# Swaps in a minibinder against a Pseudonocardia anti-sigma factor antagonist

Target, the anti-sigma factor antagonist from Pseudonocardia: MKPAGDELRPDGCEPTAGYPRQEQLIDVRRIDRPDAVVVAVSGAVDILTAPRLRAAVAVALERPDGRPVLVDLTDVKFFGSPGLNVLAESAEQASAKPGFQPLRVVVDSNRPVLRPIELTGYDAILALYHDIEDAVSGKSFN

Starting minibinder: SYSLYDQVEIFLYKKFEEFLAIARAKGDFELVQKLYEEMDNLVDDLEDIEDTQDVEDVIKIAKKYISILKYLQQ

Predicted structure:
Amino acid sequence: MKPAGDELRPDGCEPTAGYPRQEQLIDVRRIDRPDAVVVAVSGAVDILTAPRLRAAVAVALERPDGRPVLVDLTDVKFFGSPGLNVLAESAEQASAKPGFQPLRVVVDSNRPVLRPIELTGYDAILALYHDIEDAVSGKSFN
Amino acid sequence: SYSLYDQVEIFLYKKFEEFLAIARAKGDFELVQKLYEEMDNLVDDLEDIEDTQDVEDVIKIAKKYISILKYLQQ
């Protein structure tokens, strides 16, 4: 039972504590550049938030307008198995369409993302880049 | 083959994932934020010893974060 004298009662509506929709636990943005479509991600990618990432990448792959699709994970704080599955599925989707370029994953040395990729062997099927400039140039580090 | 350092790193990431999933299922947003903060601390600690990976330092990190997770579980 919580203390009765809780002074955290809001004067305005406070967002319901607890289980917000995926938007509040992950940020996924599409950034259109002349040379790339970037899906920029921050926060945590796990079972609850991975569907948001999957949807954003799917939309990017449907309308790249001749540009490579980059998934920028350099600001991701946590990257679980569901995130790895989204990347693998998205990479397969990219390779299945004629004229599409391979999915490019920008991760730099962001350990919470890079280390799971390396230790599960997913670096054998994903194209990895240090930054967006390298990704646009096709200079993968793996 | 995986070093002890690699094994501890992945083990701790998996433990944080388990705790994060539980916290989210319970709607404990404050715990979710604390887990994110401790994940950042874990990354810093791992980076600090990456060059040497002395067994004592790796074990110290494992004990530290297992203790933190047990405390946060309460």

All structures and binding outcomes here are computed rather than measured.

## Round 1: Y2N/E47K

The binder's Tyr2 touches target Leu119 and hydrogen-bonds to its backbone, while binder Glu47 lies against target Arg111. What happens with Y2N/E47K?

Result: Computed binding goes down, and the binder cannot be placed reliably. Losing the ring or putting lysine beside arginine could be responsible. The starting design remains the running best.

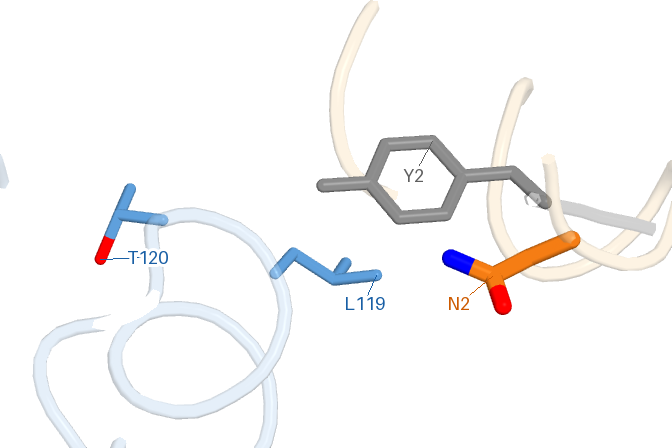
Y2N near Leu119 and Thr120, with the old side chain gray, the new one orange and target residues blue. In every panel, a dashed line is a polar contact in that particular model; some don't hold up in repeat predictions, and the text doesn't count them.

## Round 2: M39Y

Met39, on the binder's second helix, rests on target Phe78. How does M39Y fare?

Result: Computed binding rises sharply, making this the running best. Tyr39 still meets Phe78, and pairing aromatic rings may improve the fit. The binder also shifts, letting its Glu17 hydrogen-bond to the backbone of target Ser81.

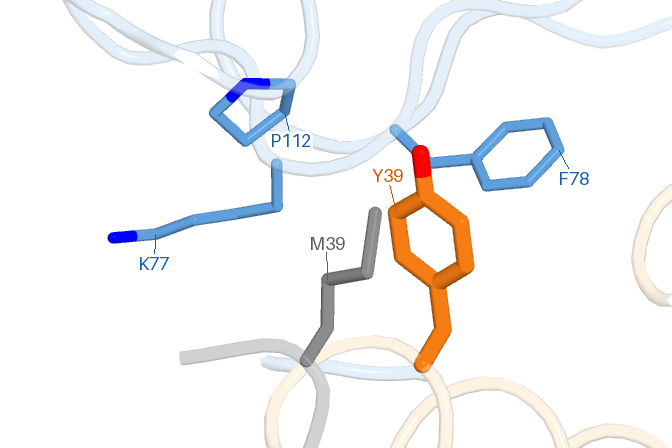
M39Y with target Lys77, Phe78 and Pro112.

## Round 3: E30D/Q33K

On the same helix, Glu30 has no lasting target contact and Gln33 only grazes target Ala17. What does E30D/Q33K do?

Result: Computed binding is essentially unchanged, and the running best stands. Neither new residue engages the target steadily.

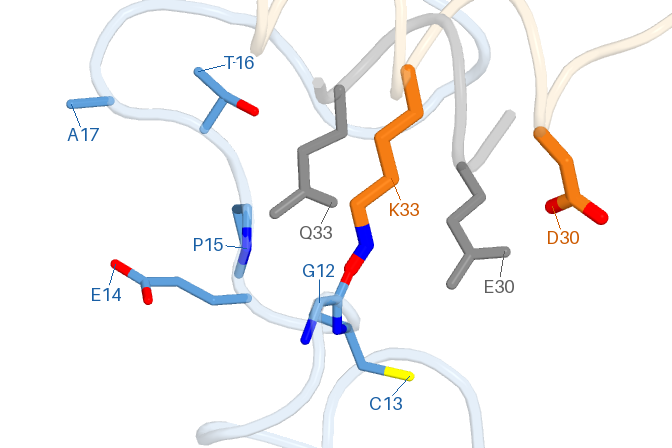
E30D/Q33K beside the target stretch from Gly12 to Ala17.

## Round 4: Q33K

What if Q33K alone replaces the binder glutamine that brushes target Ala17?

Result: Again computed binding holds level, and the swap is dropped. Lys33 finds no steady partner, suggesting this position lies outside the working interface.

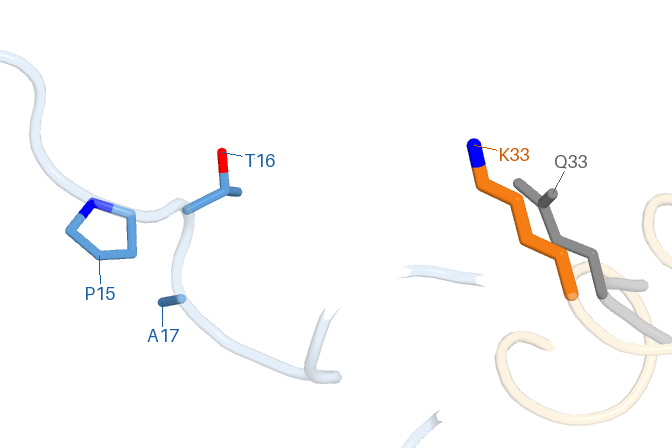
Q33K near target Pro15, Thr16 and Ala17.

## Round 5: D6T/Y39M

Asp6, on the binder's first helix, forms a salt bridge with target Arg115 and touches Leu119. Binder Tyr39 sits on target Phe78. Where does D6T/Y39M lead?

Result: The pair is predicted to weaken binding greatly and is discarded. No dependable pose emerges. Undoing round 2 probably hurts, and threonine cannot form a salt bridge, but their shares are unknown.

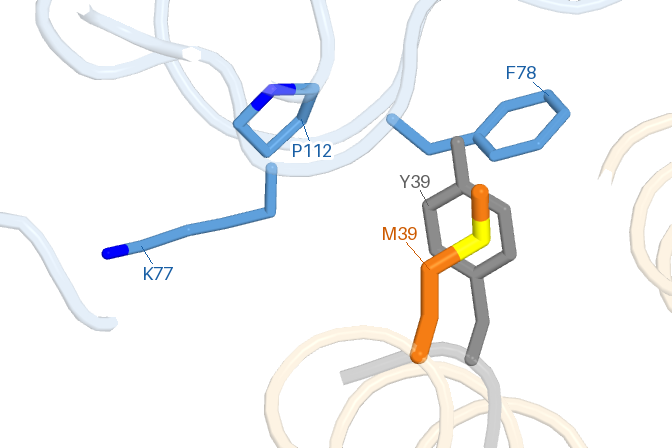
Y39M with target Lys77, Phe78 and Pro112.

## Round 6: Y5L

The binder's Tyr5 hydrogen-bonds to target Arg111. What follows from Y5L?

Result: Computed binding stays about the same, so Tyr5 is kept. Leu5 has no steady target contact, while binder Leu46 replaces Glu47 against Arg111. The hydrogen bond appears dispensable.

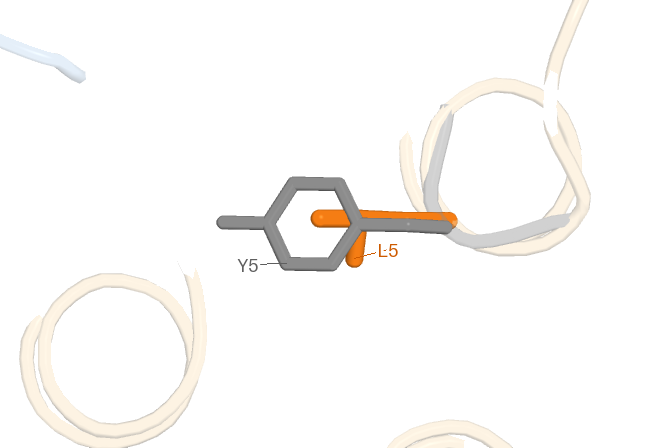
Y5L, with the old binder laid onto the new pose and no target residue close enough to draw.

## Round 7: D6Y/Q33S

Binder Asp6 contacts target Arg115 and Leu119, and binder Gln33 skims target Ala17. How does D6Y/Q33S compare with the running best?

Result: Computed binding falls steeply, and neither swap is kept. The pose shifts, Tyr6 hardly reaches Arg115 or Leu119, and binder Glu9 loses its salt bridge to target Arg111. Ser33 holds no steady contact. Losing the acid is the likelier cause, though this pair cannot establish that.

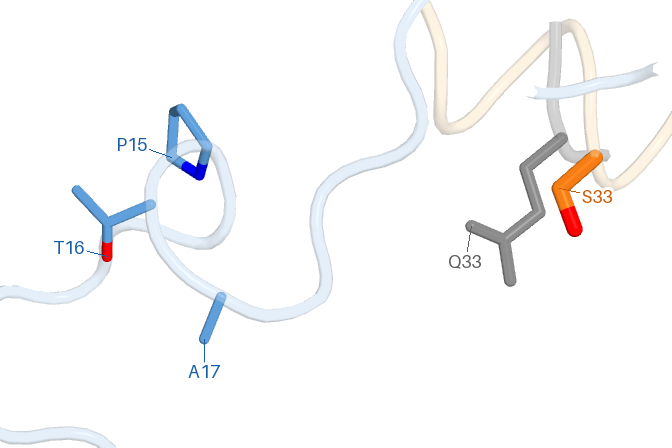
Q33S near target Pro15, Thr16 and Ala17.

## Round 8: L20H/D40N

Leu20, on the binder's first helix, leans on target Phe78, while Asp40, on the second, just reaches target Lys77. What comes of L20H/D40N?

Result: A large drop in computed binding leaves the running best in place. In a shifted pose, His20 hydrogen-bonds to target Asp46 and Asn40 to the Lys77 backbone. These bonds may not repay the lost hydrophobic contact with Phe78.

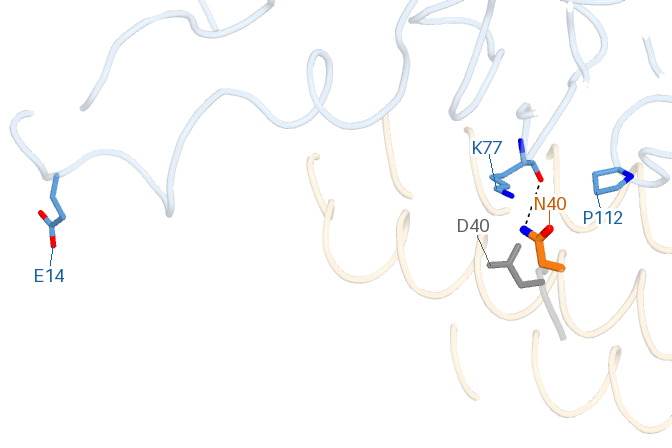
D40N with target Glu14, Lys77 and Pro112.

## Round 9: D6A

Binder Asp6 pairs with target Arg115 and lies against Leu119. What does D6A do by itself?

Result: It is predicted to weaken binding severely, so Asp6 stays. Ala6 only brushes Leu119, and binder Glu9 loses its Arg111 salt bridge and its packing against Arg115. The aspartate likely anchors this end of the helix through its charge.

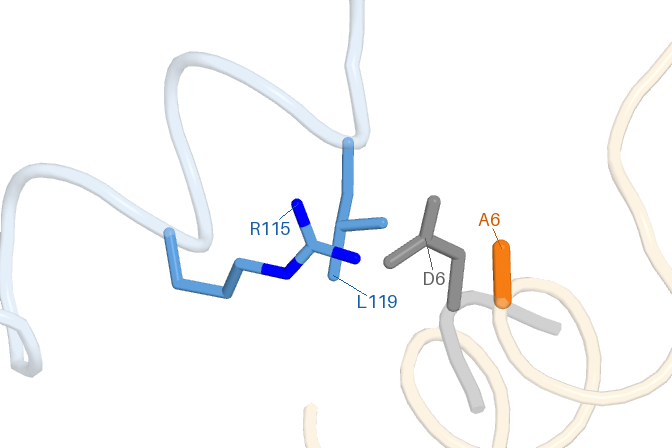
D6A with target Arg115 and Leu119.

## Round 10: L20F/Y39R

The binder's Leu20 and Tyr39 both press on target Phe78. What is the effect of L20F/Y39R?

Result: Computed binding hardly moves, and the running best is retained. The binder adopts a different pose, with Phe20 on target Leu48 and Arg39 touching Phe78 while forming a salt bridge to target Asp46. The new contacts may offset the old, so neither swap is shown to be neutral alone.

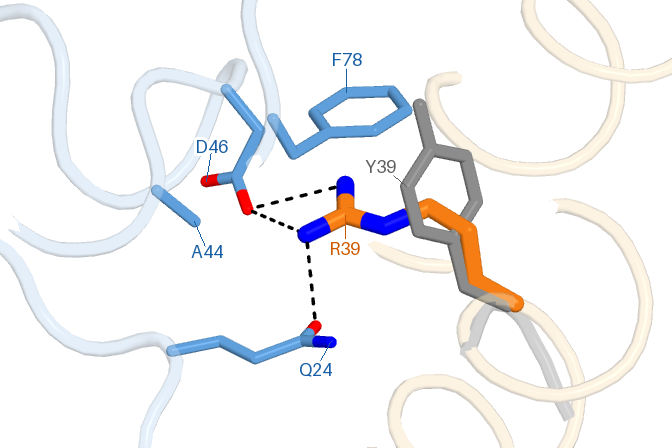
Y39R with target Gln24, Ala44, Asp46 and Phe78, the old binder laid onto the new pose.

## Round 11: Y36L/E47Y

On the binder's second helix, Tyr36 touches target Ala44 and Phe78 and hydrogen-bonds to Asp46, while Glu47 rests against target Arg111. How does Y36L/E47Y turn out?

Result: Computed binding goes up, and both swaps join the running best. Leu36 keeps the Phe78 contact, Tyr47 lies against Arg111, and binder Val32 now reaches target Leu25. A smaller residue at 36 may allow a closer approach, and aromatic rings suit arginine's flat, charged tip, but neither swap can be credited separately.

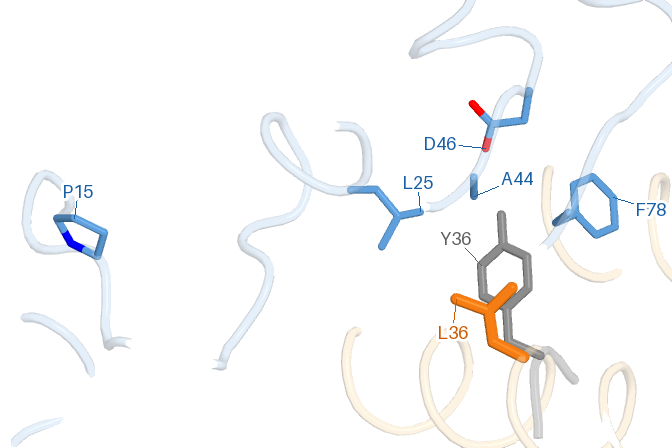
Y36L with target Pro15, Leu25, Ala44, Asp46 and Phe78.

## Round 12: Y39E

Binder Tyr39 still rests on target Phe78. What happens with Y39E?

Result: Computed binding plunges, with no trustworthy pose, and Tyr39 is kept. A short, negatively charged side chain is probably a poor partner for the Phe78 ring.

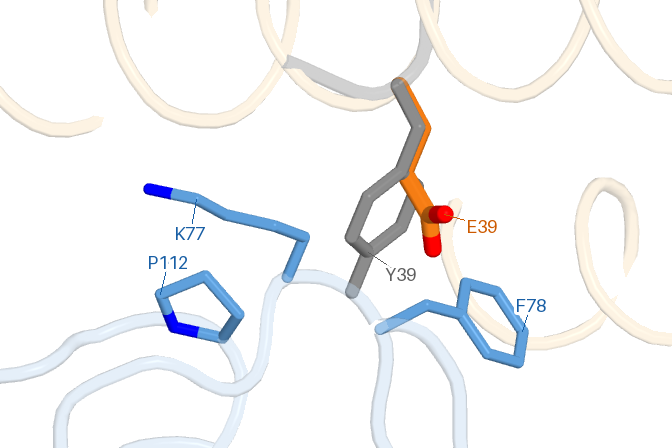
Y39E with target Lys77, Phe78 and Pro112, the variant laid onto the earlier design's pose.

## Round 13: D6L/E9Q

The binder's Asp6 and Glu9 both form salt bridges with target Arg115 and touch Leu119, and Glu9 also pairs with Arg111. What does D6L/E9Q bring?

Result: These swaps are predicted to weaken binding greatly and are set aside. Leu6 and Gln9 still touch Leu119, but their salt bridges are gone. Hydrophobic contact seemingly cannot replace charge pairing here.

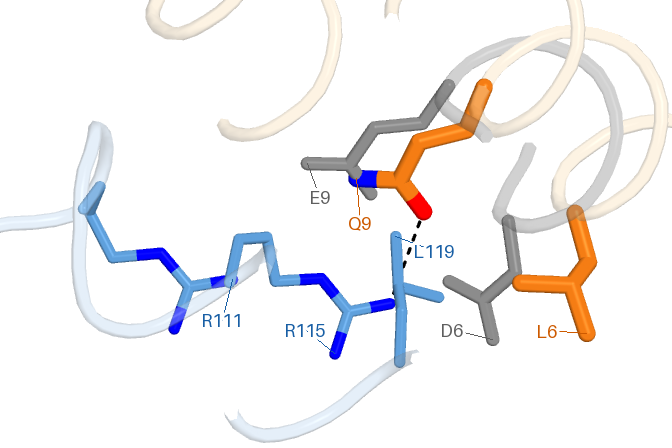
D6L/E9Q with target Arg111, Arg115 and Leu119.

## Round 14: E9D

Binder Glu9 spans target Arg111, Arg115 and Leu119. How does the shorter acid of E9D compare?

Result: Computed binding goes far down, so Glu9 remains. Asp9 keeps the Arg115 salt bridge and the Leu119 contact but misses Arg111, and binder Tyr13 moves toward target Phe78. Reach appears to matter as well as charge.

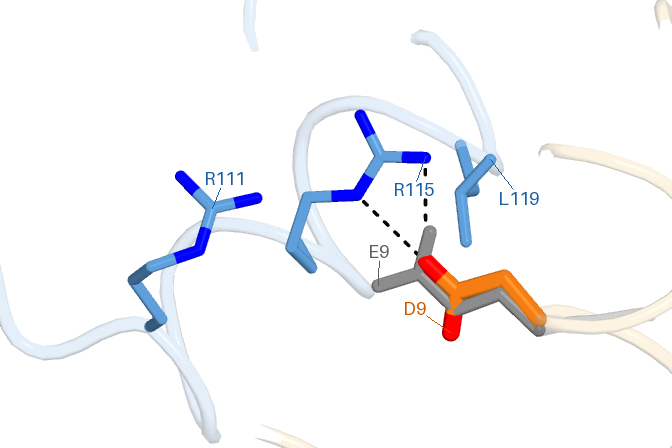
E9D with target Arg111, Arg115 and Leu119.

## Round 15: E9D/Y47V

Binder Glu9 pairs with target Arg111 and Arg115, and binder Tyr47 lies against Arg111. What about E9D/Y47V?

Result: Again computed binding drops heavily, and the running best is unchanged. In a shifted pose, Val47 touches Arg111 while Asp9 bridges only to Arg115. Since E9D alone causes a large loss, valine's effect is unclear.

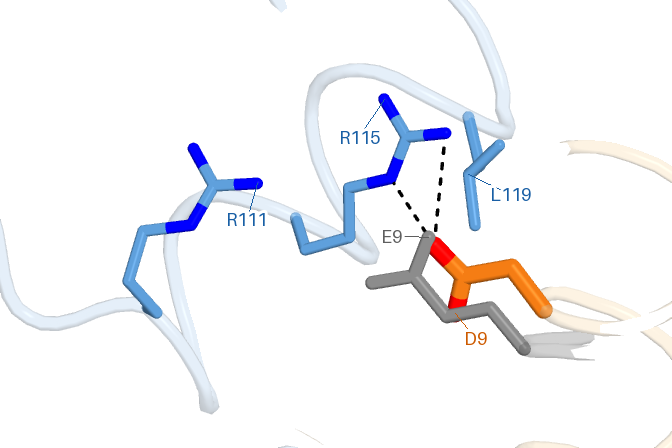
E9D in the double swap, with target Arg111, Arg115 and Leu119.

## Round 16: Y13W

Tyr13, on the binder's first helix, contacts target Arg115, Pro116 and Leu119. What does Y13W do?

Result: The swap is predicted to strengthen binding and enters the running best. Trp13 nestles among target Phe78, Gly80, Ser81, Leu84, Pro116 and Thr120 and hydrogen-bonds to the Phe79 backbone. Binder Lys14 gains a hydrogen bond to Ser81. The larger ring likely fills this hollow better, while its NH offers a donor to the backbone.

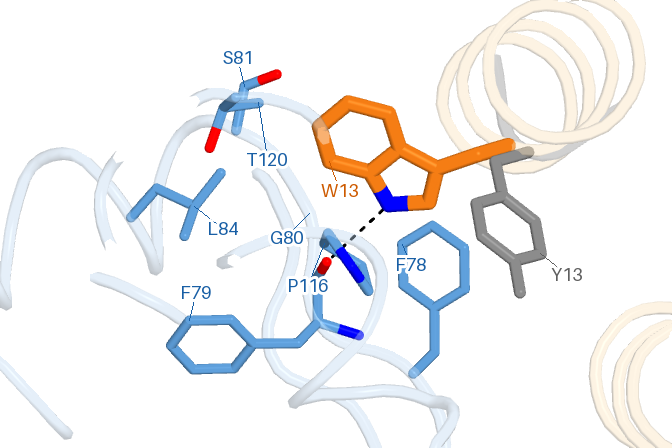
Y13W with target Phe78, Phe79, Gly80, Ser81, Leu84, Pro116 and Thr120.

## The design with Y13W/Y36L/M39Y/E47Y

The overall best has a confidently modelled interface and far stronger predicted binding than the start.

Its sequence: SYSLYDQVEIFLWKKFEEFLAIARAKGDFELVQKLLEEYDNLVDDLYDIEDTQDVEDVIKIAKKYISILKYLQQ

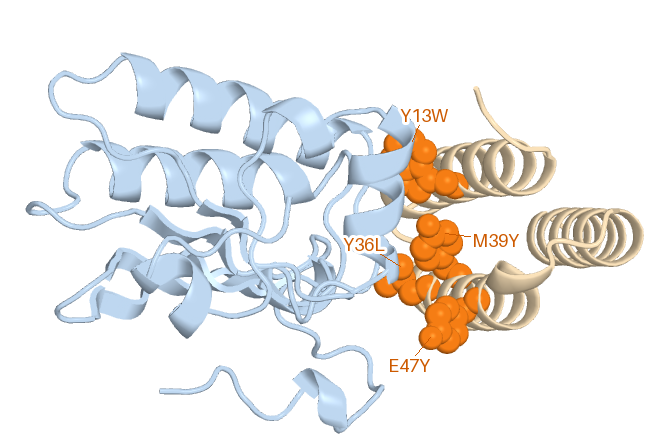
The final complex, target pale blue and binder pale orange, with side chains that differ from the start as orange spheres.

## What does this target want from a binder?

The predictions favor hydrophobic and aromatic side chains around target Phe78. Binder Trp13 fills the neighboring hollow, and Tyr39 touches both Phe78 and Pro112. Leu20 and Leu36 also contact Phe78, and Tyr47 lies against target Arg111, although these three positions were changed only in pairs. Binder Lys14 and Glu17 add hydrogen bonds to target Ser81.

Facing target Arg115, the predictions favor acids: aspartate at binder position 6 and glutamate at 9. Glu9 no longer bridges to Arg111 in the final model, so its length may matter for more than that link.

Binder positions 5, 30 and 33 appear tolerant of the swaps tried. The changes to avoid, on these predictions, are removing the charge at 6, shortening the acid at 9, putting glutamate or methionine at 39, and the pairs Y2N/E47K, L20H/D40N and D6L/E9Q.